The target is an FtsK gamma domain-containing protein from Anaerolineae, possibly just one domain of it.

Target sequence: MNSTTNFEVTQDVRQKVIKFVIQNGFITNRQCRLLLGIGYGQAIALFRKLVESGELIREGKTSSVRYRLPIK

Starting nanobody (VHH), numbered sequentially along the chain: QVQLVESGGGLVQAGGSLRLSCAASGYTFSIAIIGWFRQAPGKEREGVAAMFLLSGITLYADSVKGRFTISRDKGKNTVYLQMDSLKPEDTATYYCAAYLKGSYTDDWSHWGQGTQVTVSS

Folding the sequences together gives this model.
């Protein structure tokens, strides 16, 4: 059984998040949790992976953190 | 280090087609996104199309949607831009560029030398 801390980043998850950012300009942790039905920590881990892979850029500080594409 | 070489540019009549190639070499595992950009004389460089290599998602500028298609050979480090229904306003130097894993900013670090596309009326 997978706990919420063992969330796996599949191709479907990557595509859902990137498509959301294409449509909305950015994504926040709350939006990610609503989009995917996942917990706060899972969304942090996902964003960390997507930033490391070059698919998203993290911007903003503290309560204004959001993620966007590296392409305008 | 990553190196990019474009090819396939040329002179074509309006309504015609061209296929551009972007061959990537070197440390290609590091590439997250391959993008096509263009710059016409007297204009700013603009993004045309991009492919996210991990997700497979593609993006297009509104001005080229339905006419241009970005693709890649599976297992190859070559990305293509198929350009159909070309118009004189598509005349520009076309560049491929690579956005690398771990860049953290929107600075694109690797650019080809460019290939000229000229569309005559």
């Amino acid at each position: 059984m997978n706990s919420t801390t063992n969330f796996e980043v599949t191709q479907d998850v990557r595509q859902k998040v990137i498509k959301f950012v294409i449509q909305n300009g950015f994504i926040t942790n709350r939006q990610c949790r609503l989009l995917l039905g996942i917990g706060y920590g899972q969304a942090i881990a996902l964003f960390r992976k997507l930033v490391e892979s070059g698919e998203l850029i993290r911007e903003g500080k503290t309560s204004s953190v959001r993620y966007r594409l590296p392409i305008k | 280090q990553v190196q990019l070489v474009e090819s396939g540019g040329g002179l074509v009549q309006a309504g015609g087609s061209l296929r551009l190639s972007c061959a990537a070499s070197g440390y290609t595992f590091s590439i997250a996104i391959i993008g096509w950009f263009r710059q016409a004389p007297g204009k700013e460089r603009e993004g045309v199309a991009a492919m996210f290599l991990l997700s497979g998602i593609t993006l297009y500028a509104d001005s080229v949607k339905g006419r241009f298609t970005i693709s890649r050979d599976k297992g190859k480090n070559t990305v293509y831009l198929q350009m159909d229904s070309l118009k004189p306003e598509d005349t520009a130097t076309y560049y491929c560029a690579a956005y690398l894993k771990g860049s953290y900013t929107d600075d694109w670090s690797h650019w080809g030398q460019g290939t000229q596309v000229t569309v005559s009326s």

Nothing here was measured: all structures and binding effects are computational predictions.

Q: What does I57V/Y99R do to the starting binder?

A: Predicted affinity increases. In CDR2, the smaller V57 keeps isoleucine's contacts with target helix residues Q15, I18 and K19. In CDR3, R99 lies against target G54 and P70 as tyrosine did, and adds a hydrogen bond to the G54 backbone. That bond may help, but neither replacement is tested alone. This mutant becomes the reference, the best design so far.

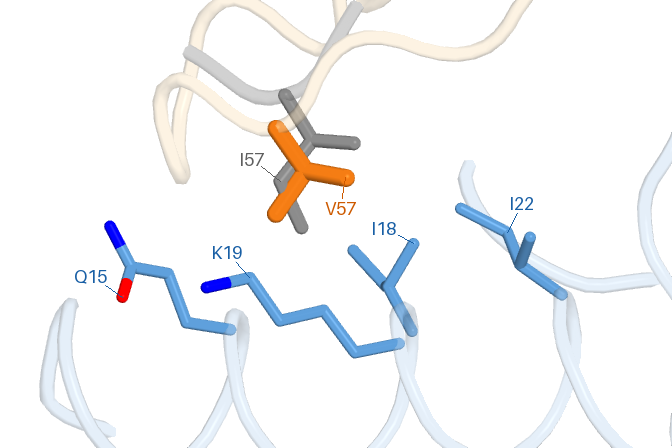
I57V near target Q15, I18, K19 and I22, with the old side chain gray, the new one orange and target residues blue. Dashes in these pictures mark polar contacts in a single prediction; some don't hold up in repeat predictions, and the text doesn't count them.

Q: What comes of F29Y in CDR1?

A: Predicted affinity is essentially unchanged. Neither ring makes lasting contact with the target, so the added hydroxyl has no evident partner there. The reference keeps F29.

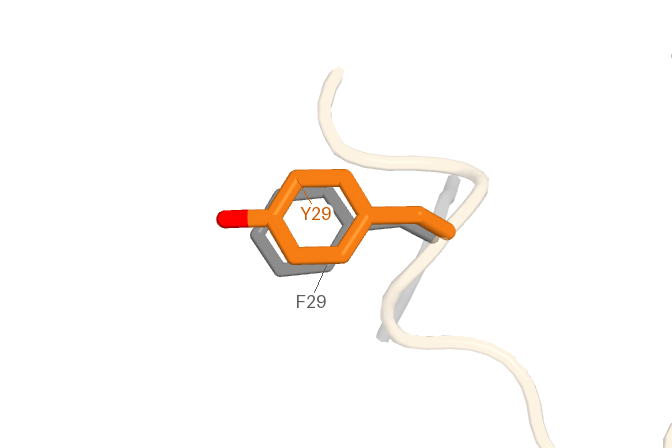
F29Y, with no target residue near enough to draw.

Q: How does F52L in CDR2 fare?

A: It is predicted to destabilize the complex greatly. The binder's F52 spans target I18, E55 and L69, whereas leucine reaches only I18. The broad ring probably fills a space that leucine cannot, and F52 stays.

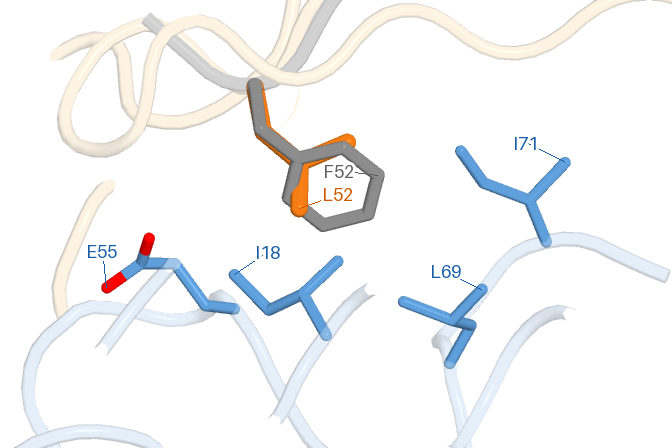
F52L with target I18, E55, L69 and I71.

Q: What happens with R99N in CDR3?

A: The predicted effect is strongly negative. The mutant has no reliably modelled binding position, so its contacts cannot be read. Asparagine may be too short to reach target G54 and P70, as both arginine and tyrosine do. R99 is retained.

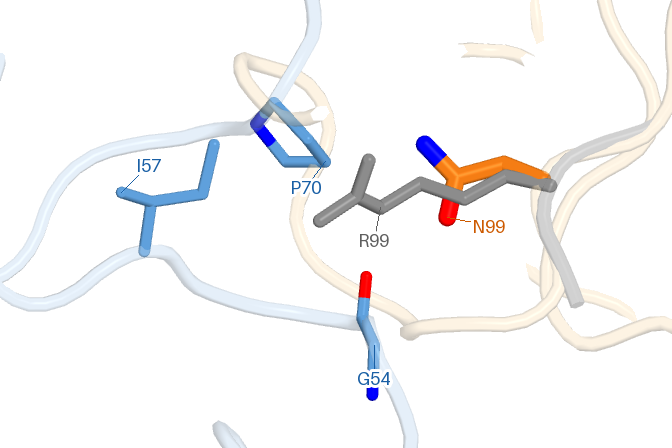
R99N overlaid on the reference pose, with target G54, I57 and P70.

Q: And G56D in CDR2?

A: This replacement is computed to be favorable. Glycine only grazes target Q11, while aspartate forms a hydrogen bond to it. A carboxylate is a good acceptor for a glutamine amide, which plausibly explains the gain, even as binder K101 loses contact with target S53. D56 joins the reference.

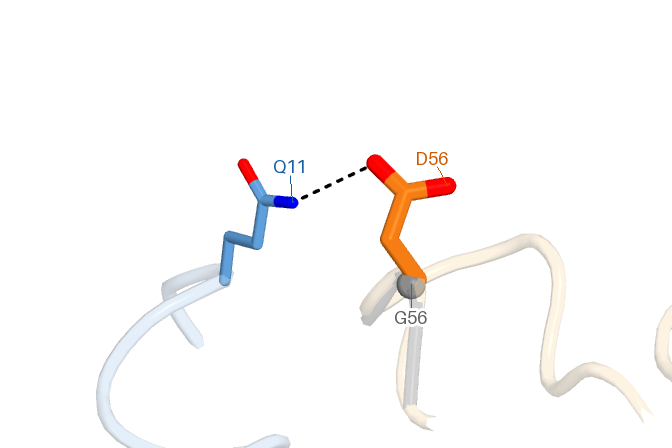
G56D beside target Q11.

Q: What does R99N do with D56 in place?

A: Predicted affinity again falls sharply. Arginine's contacts with target G54 and P70 give way to a complex that cannot be modelled with confidence. D56 apparently cannot compensate, and the reference keeps R99.

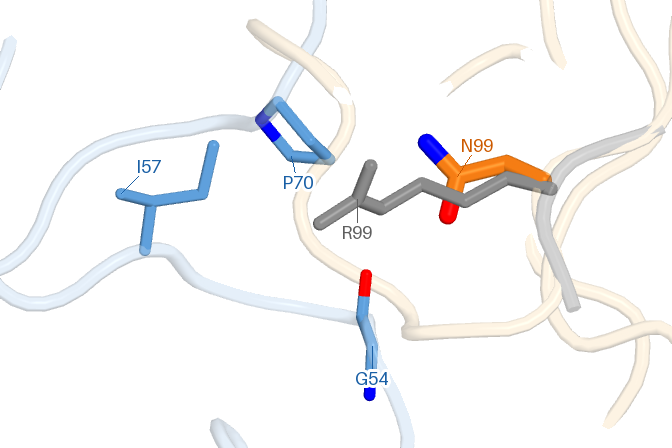
R99N superimposed on the D56 reference pose, with target G54, I57 and P70.

Q: What is the effect of V57L in CDR2?

A: Predicted affinity decreases. Leucine touches the same target residues as valine, Q15, I18 and K19, so the contacts alone do not explain it. A compact side chain branched near the backbone may fit this helix face better. V57 remains.

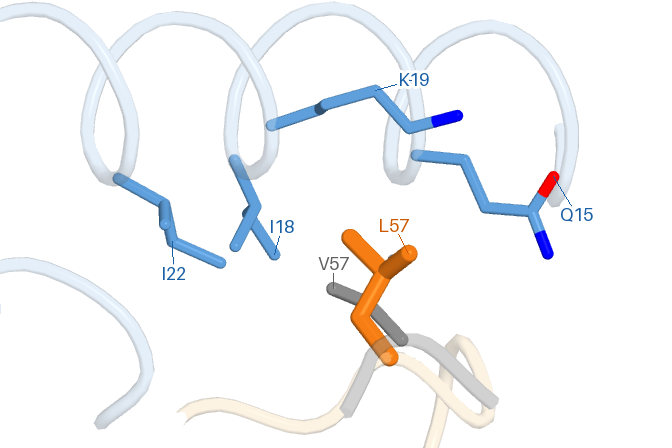
V57L against target Q15, I18, K19 and I22.

Q: What about V57Y?

A: It is computed to be highly unfavorable. Tyrosine keeps valine's contacts and extends to target I22, but touching more of the target need not mean fitting it better. Together with leucine's result, this suggests limited room against the helix. Valine stays.

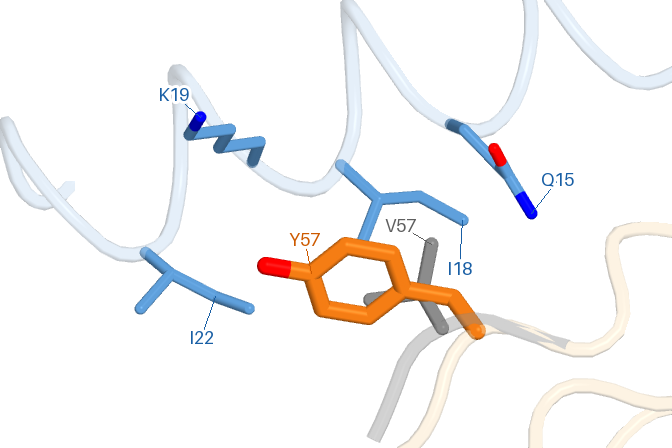
V57Y against target Q15, I18, K19 and I22.

Q: How does F52I/W108I, in CDR2 and CDR3, compare?

A: The pair is predicted to destabilize the complex severely. Binder I52 still meets target I18 and E55 but lacks phenylalanine's contact with P70. Binder W108 hydrogen-bonds to the target P70 backbone and rests on I71, while its isoleucine replacement has no persistent contact. Either loss could matter, and both aromatic residues are kept.

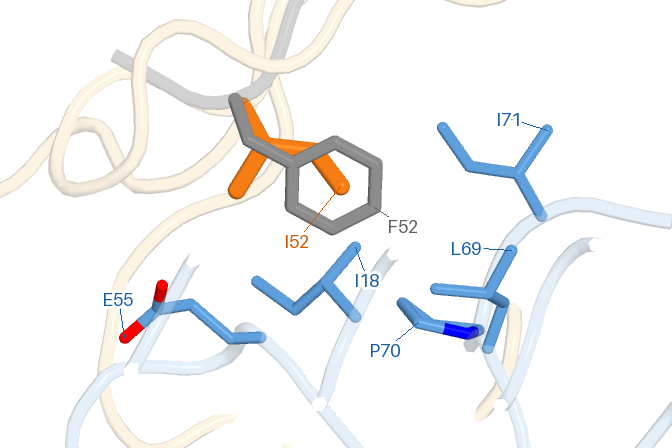
F52I with target I18, E55, L69, P70 and I71.

Q: What follows from K101Q in CDR3?

A: The predicted effect is neutral. Lysine only brushes target E52 and S53, and glutamine settles against S53 without clear benefit. The positive charge seems to contribute little here. The reference retains K101.

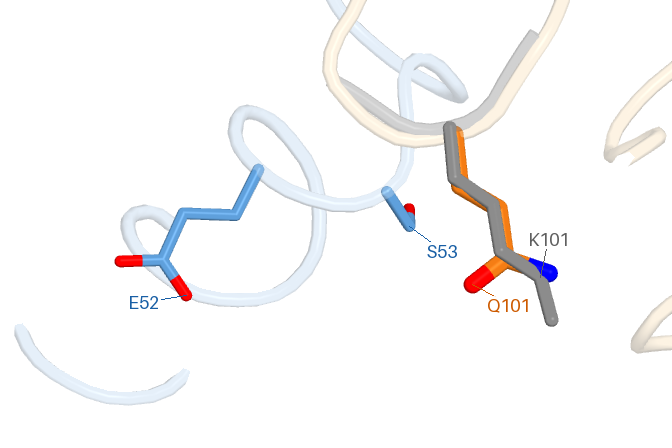
K101Q near target E52 and S53.

Q: What does L100T in CDR3 do?

A: It is predicted to stabilize the complex. Both leucine and threonine merely skim target S53 and G54, but the neighboring binder residue K101 gains a contact with target E52 and a backbone-to-backbone hydrogen bond with S53. Threonine may therefore act by adjusting the loop's shape. Although binder S55 loses a backbone hydrogen bond to target Q11, T100 enters the reference.

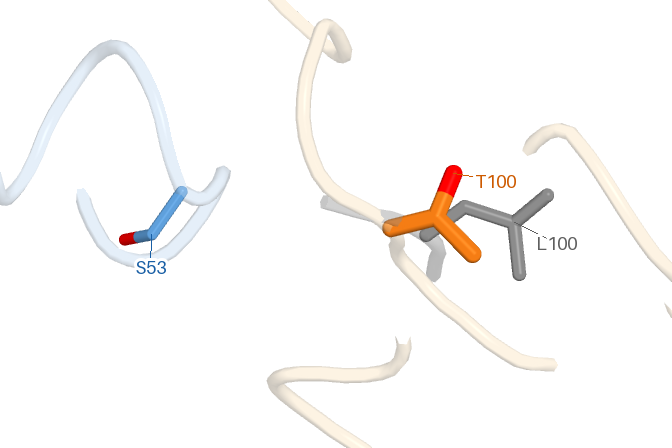
L100T beside target S53.

Q: What is the result of W108V in CDR3?

A: Predicted affinity drops. Valine has no side-chain donor to replace the indole's hydrogen bond to the target P70 backbone, and it loses the contact with I71. Binder F37 and L59 also part from I71, suggesting that tryptophan supports a small hydrophobic cluster. W108 stays.

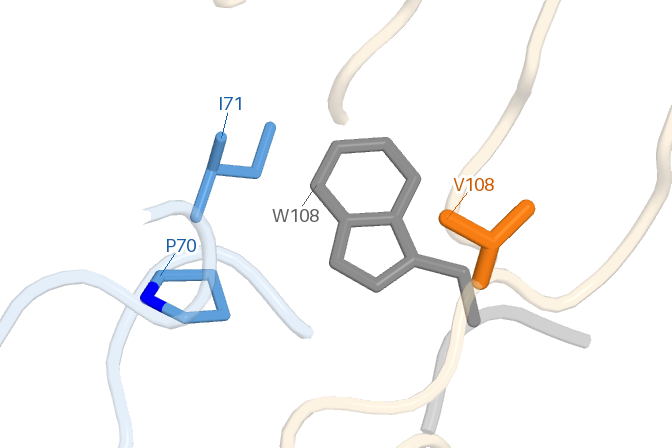
W108V with target P70 and I71.

Q: How does I33L/T58D, in CDR1 and CDR2, perform?

A: Predicted affinity holds about level. Binder L33 keeps isoleucine's contact with target P70 and adds E55, while position 58 hardly reaches target I22 as either residue. Binder K101 loses its backbone bond to target S53, so gains and losses may cancel. Neither replacement is carried forward.

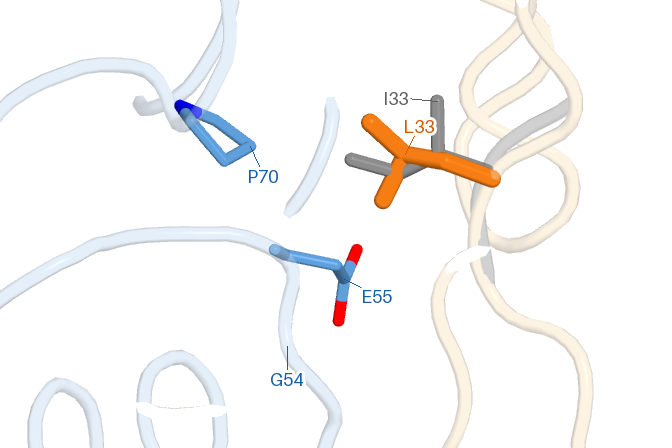
I33L with target G54, E55 and P70.

Q: What about F52L/L59V, both in CDR2?

A: The combination is computed to be unfavorable. Binder L52 again keeps target I18 but loses E55 and L69, and the shorter V59 keeps target I22 but loses I71. Both thin the packing. The earlier F52L result points to position 52, though the share of L59V is unknown. The reference is unchanged.

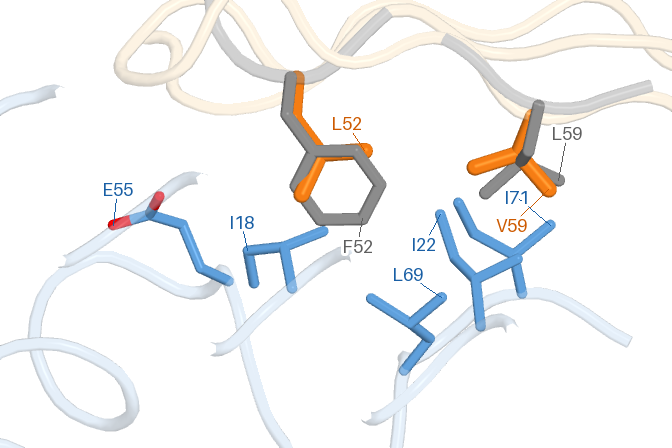
F52L/L59V with target I18, I22, E55, L69 and I71.

Q: What happens with A32Q in CDR1?

A: The predicted effect is strongly negative. Alanine sits against target S53, and glutamine forms a hydrogen bond to that residue's backbone. Other contacts rearrange, however: binder I33 shifts from target P70 to I71, binder F37 leaves I71, and binder S55 leaves target R14 while gaining other hydrogen bonds. The longer side chain probably disturbs the overall fit. A32 is kept.

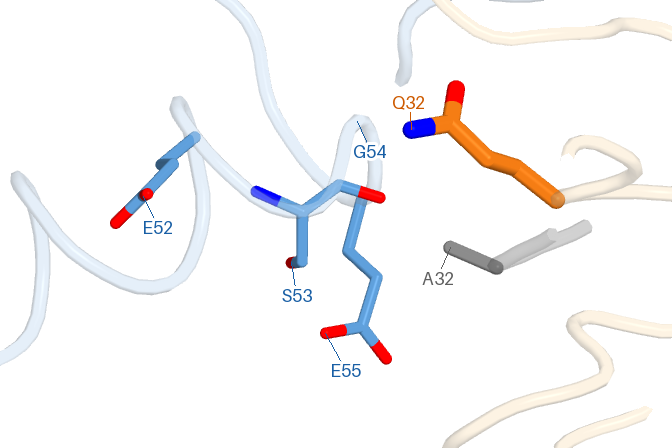
A32Q with target E52, S53, G54 and E55.

Q: What does D106N in CDR3 change?

A: Predicted affinity is about the same. Aspartate's salt bridge with target R68 becomes a hydrogen bond from asparagine, so a neutral polar partner seems sufficient. The reference keeps D106.

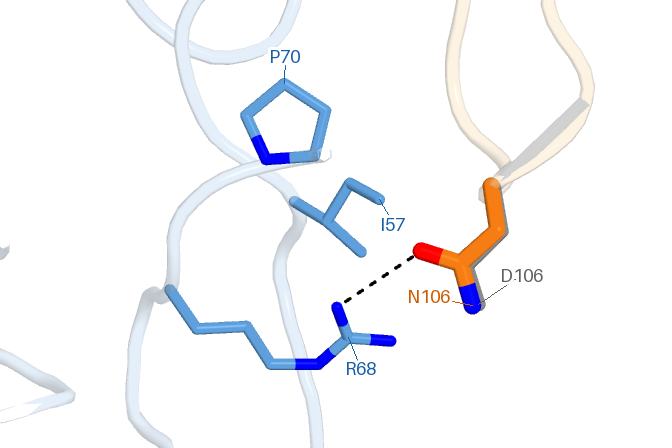
D106N with target I57, R68 and P70.

Q: Which design comes out best?

A: It is the one carrying G56D/I57V/Y99R/L100T. Its predicted affinity is far higher than that of the starting binder, and its interface is modelled with confidence.

Final sequence: QVQLVESGGGLVQAGGSLRLSCAASGYTFSIAIIGWFRQAPGKEREGVAAMFLLSDVTLYADSVKGRFTISRDKGKNTVYLQMDSLKPEDTATYYCAARTKGSYTDDWSHWGQGTQVTVSS

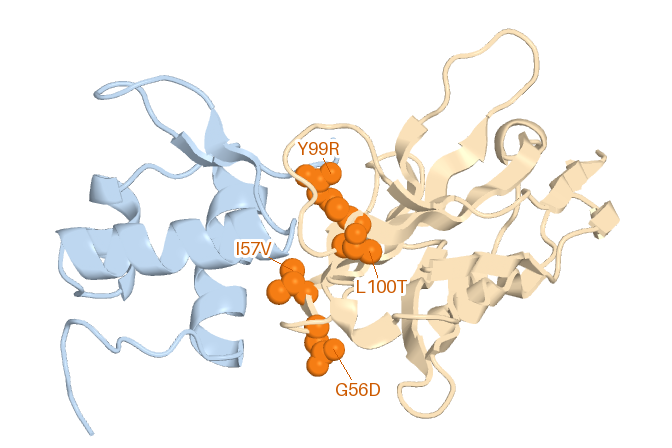
The whole final complex, with the target pale blue, the binder pale orange and side chains that differ from the start as orange spheres.

Q: What does this target want from a binder?

A: In CDR2, the predictions favor an aromatic F52 across target I18, E55 and L69, a compact V57 against the helix at target Q15, I18 and K19, and an acceptor such as D56 for target Q11.

In CDR3, they favor a long side chain such as R99, which reaches target P70 and bonds to the G54 backbone, and W108, which bonds to the target P70 backbone and covers I71. Threonine is preferred to leucine at binder position 100, perhaps because it helps the backbone of binder K101 and G102 pair with target S53 and E52. At binder position 106, either aspartate or asparagine suits target R68.

The predictions argue against smaller aliphatic residues at binder positions 52 and 108, asparagine at 99, leucine or tyrosine at 57, and glutamine in place of the small A32. An extra contact or hydrogen bond appears to help only when the surrounding fit is preserved.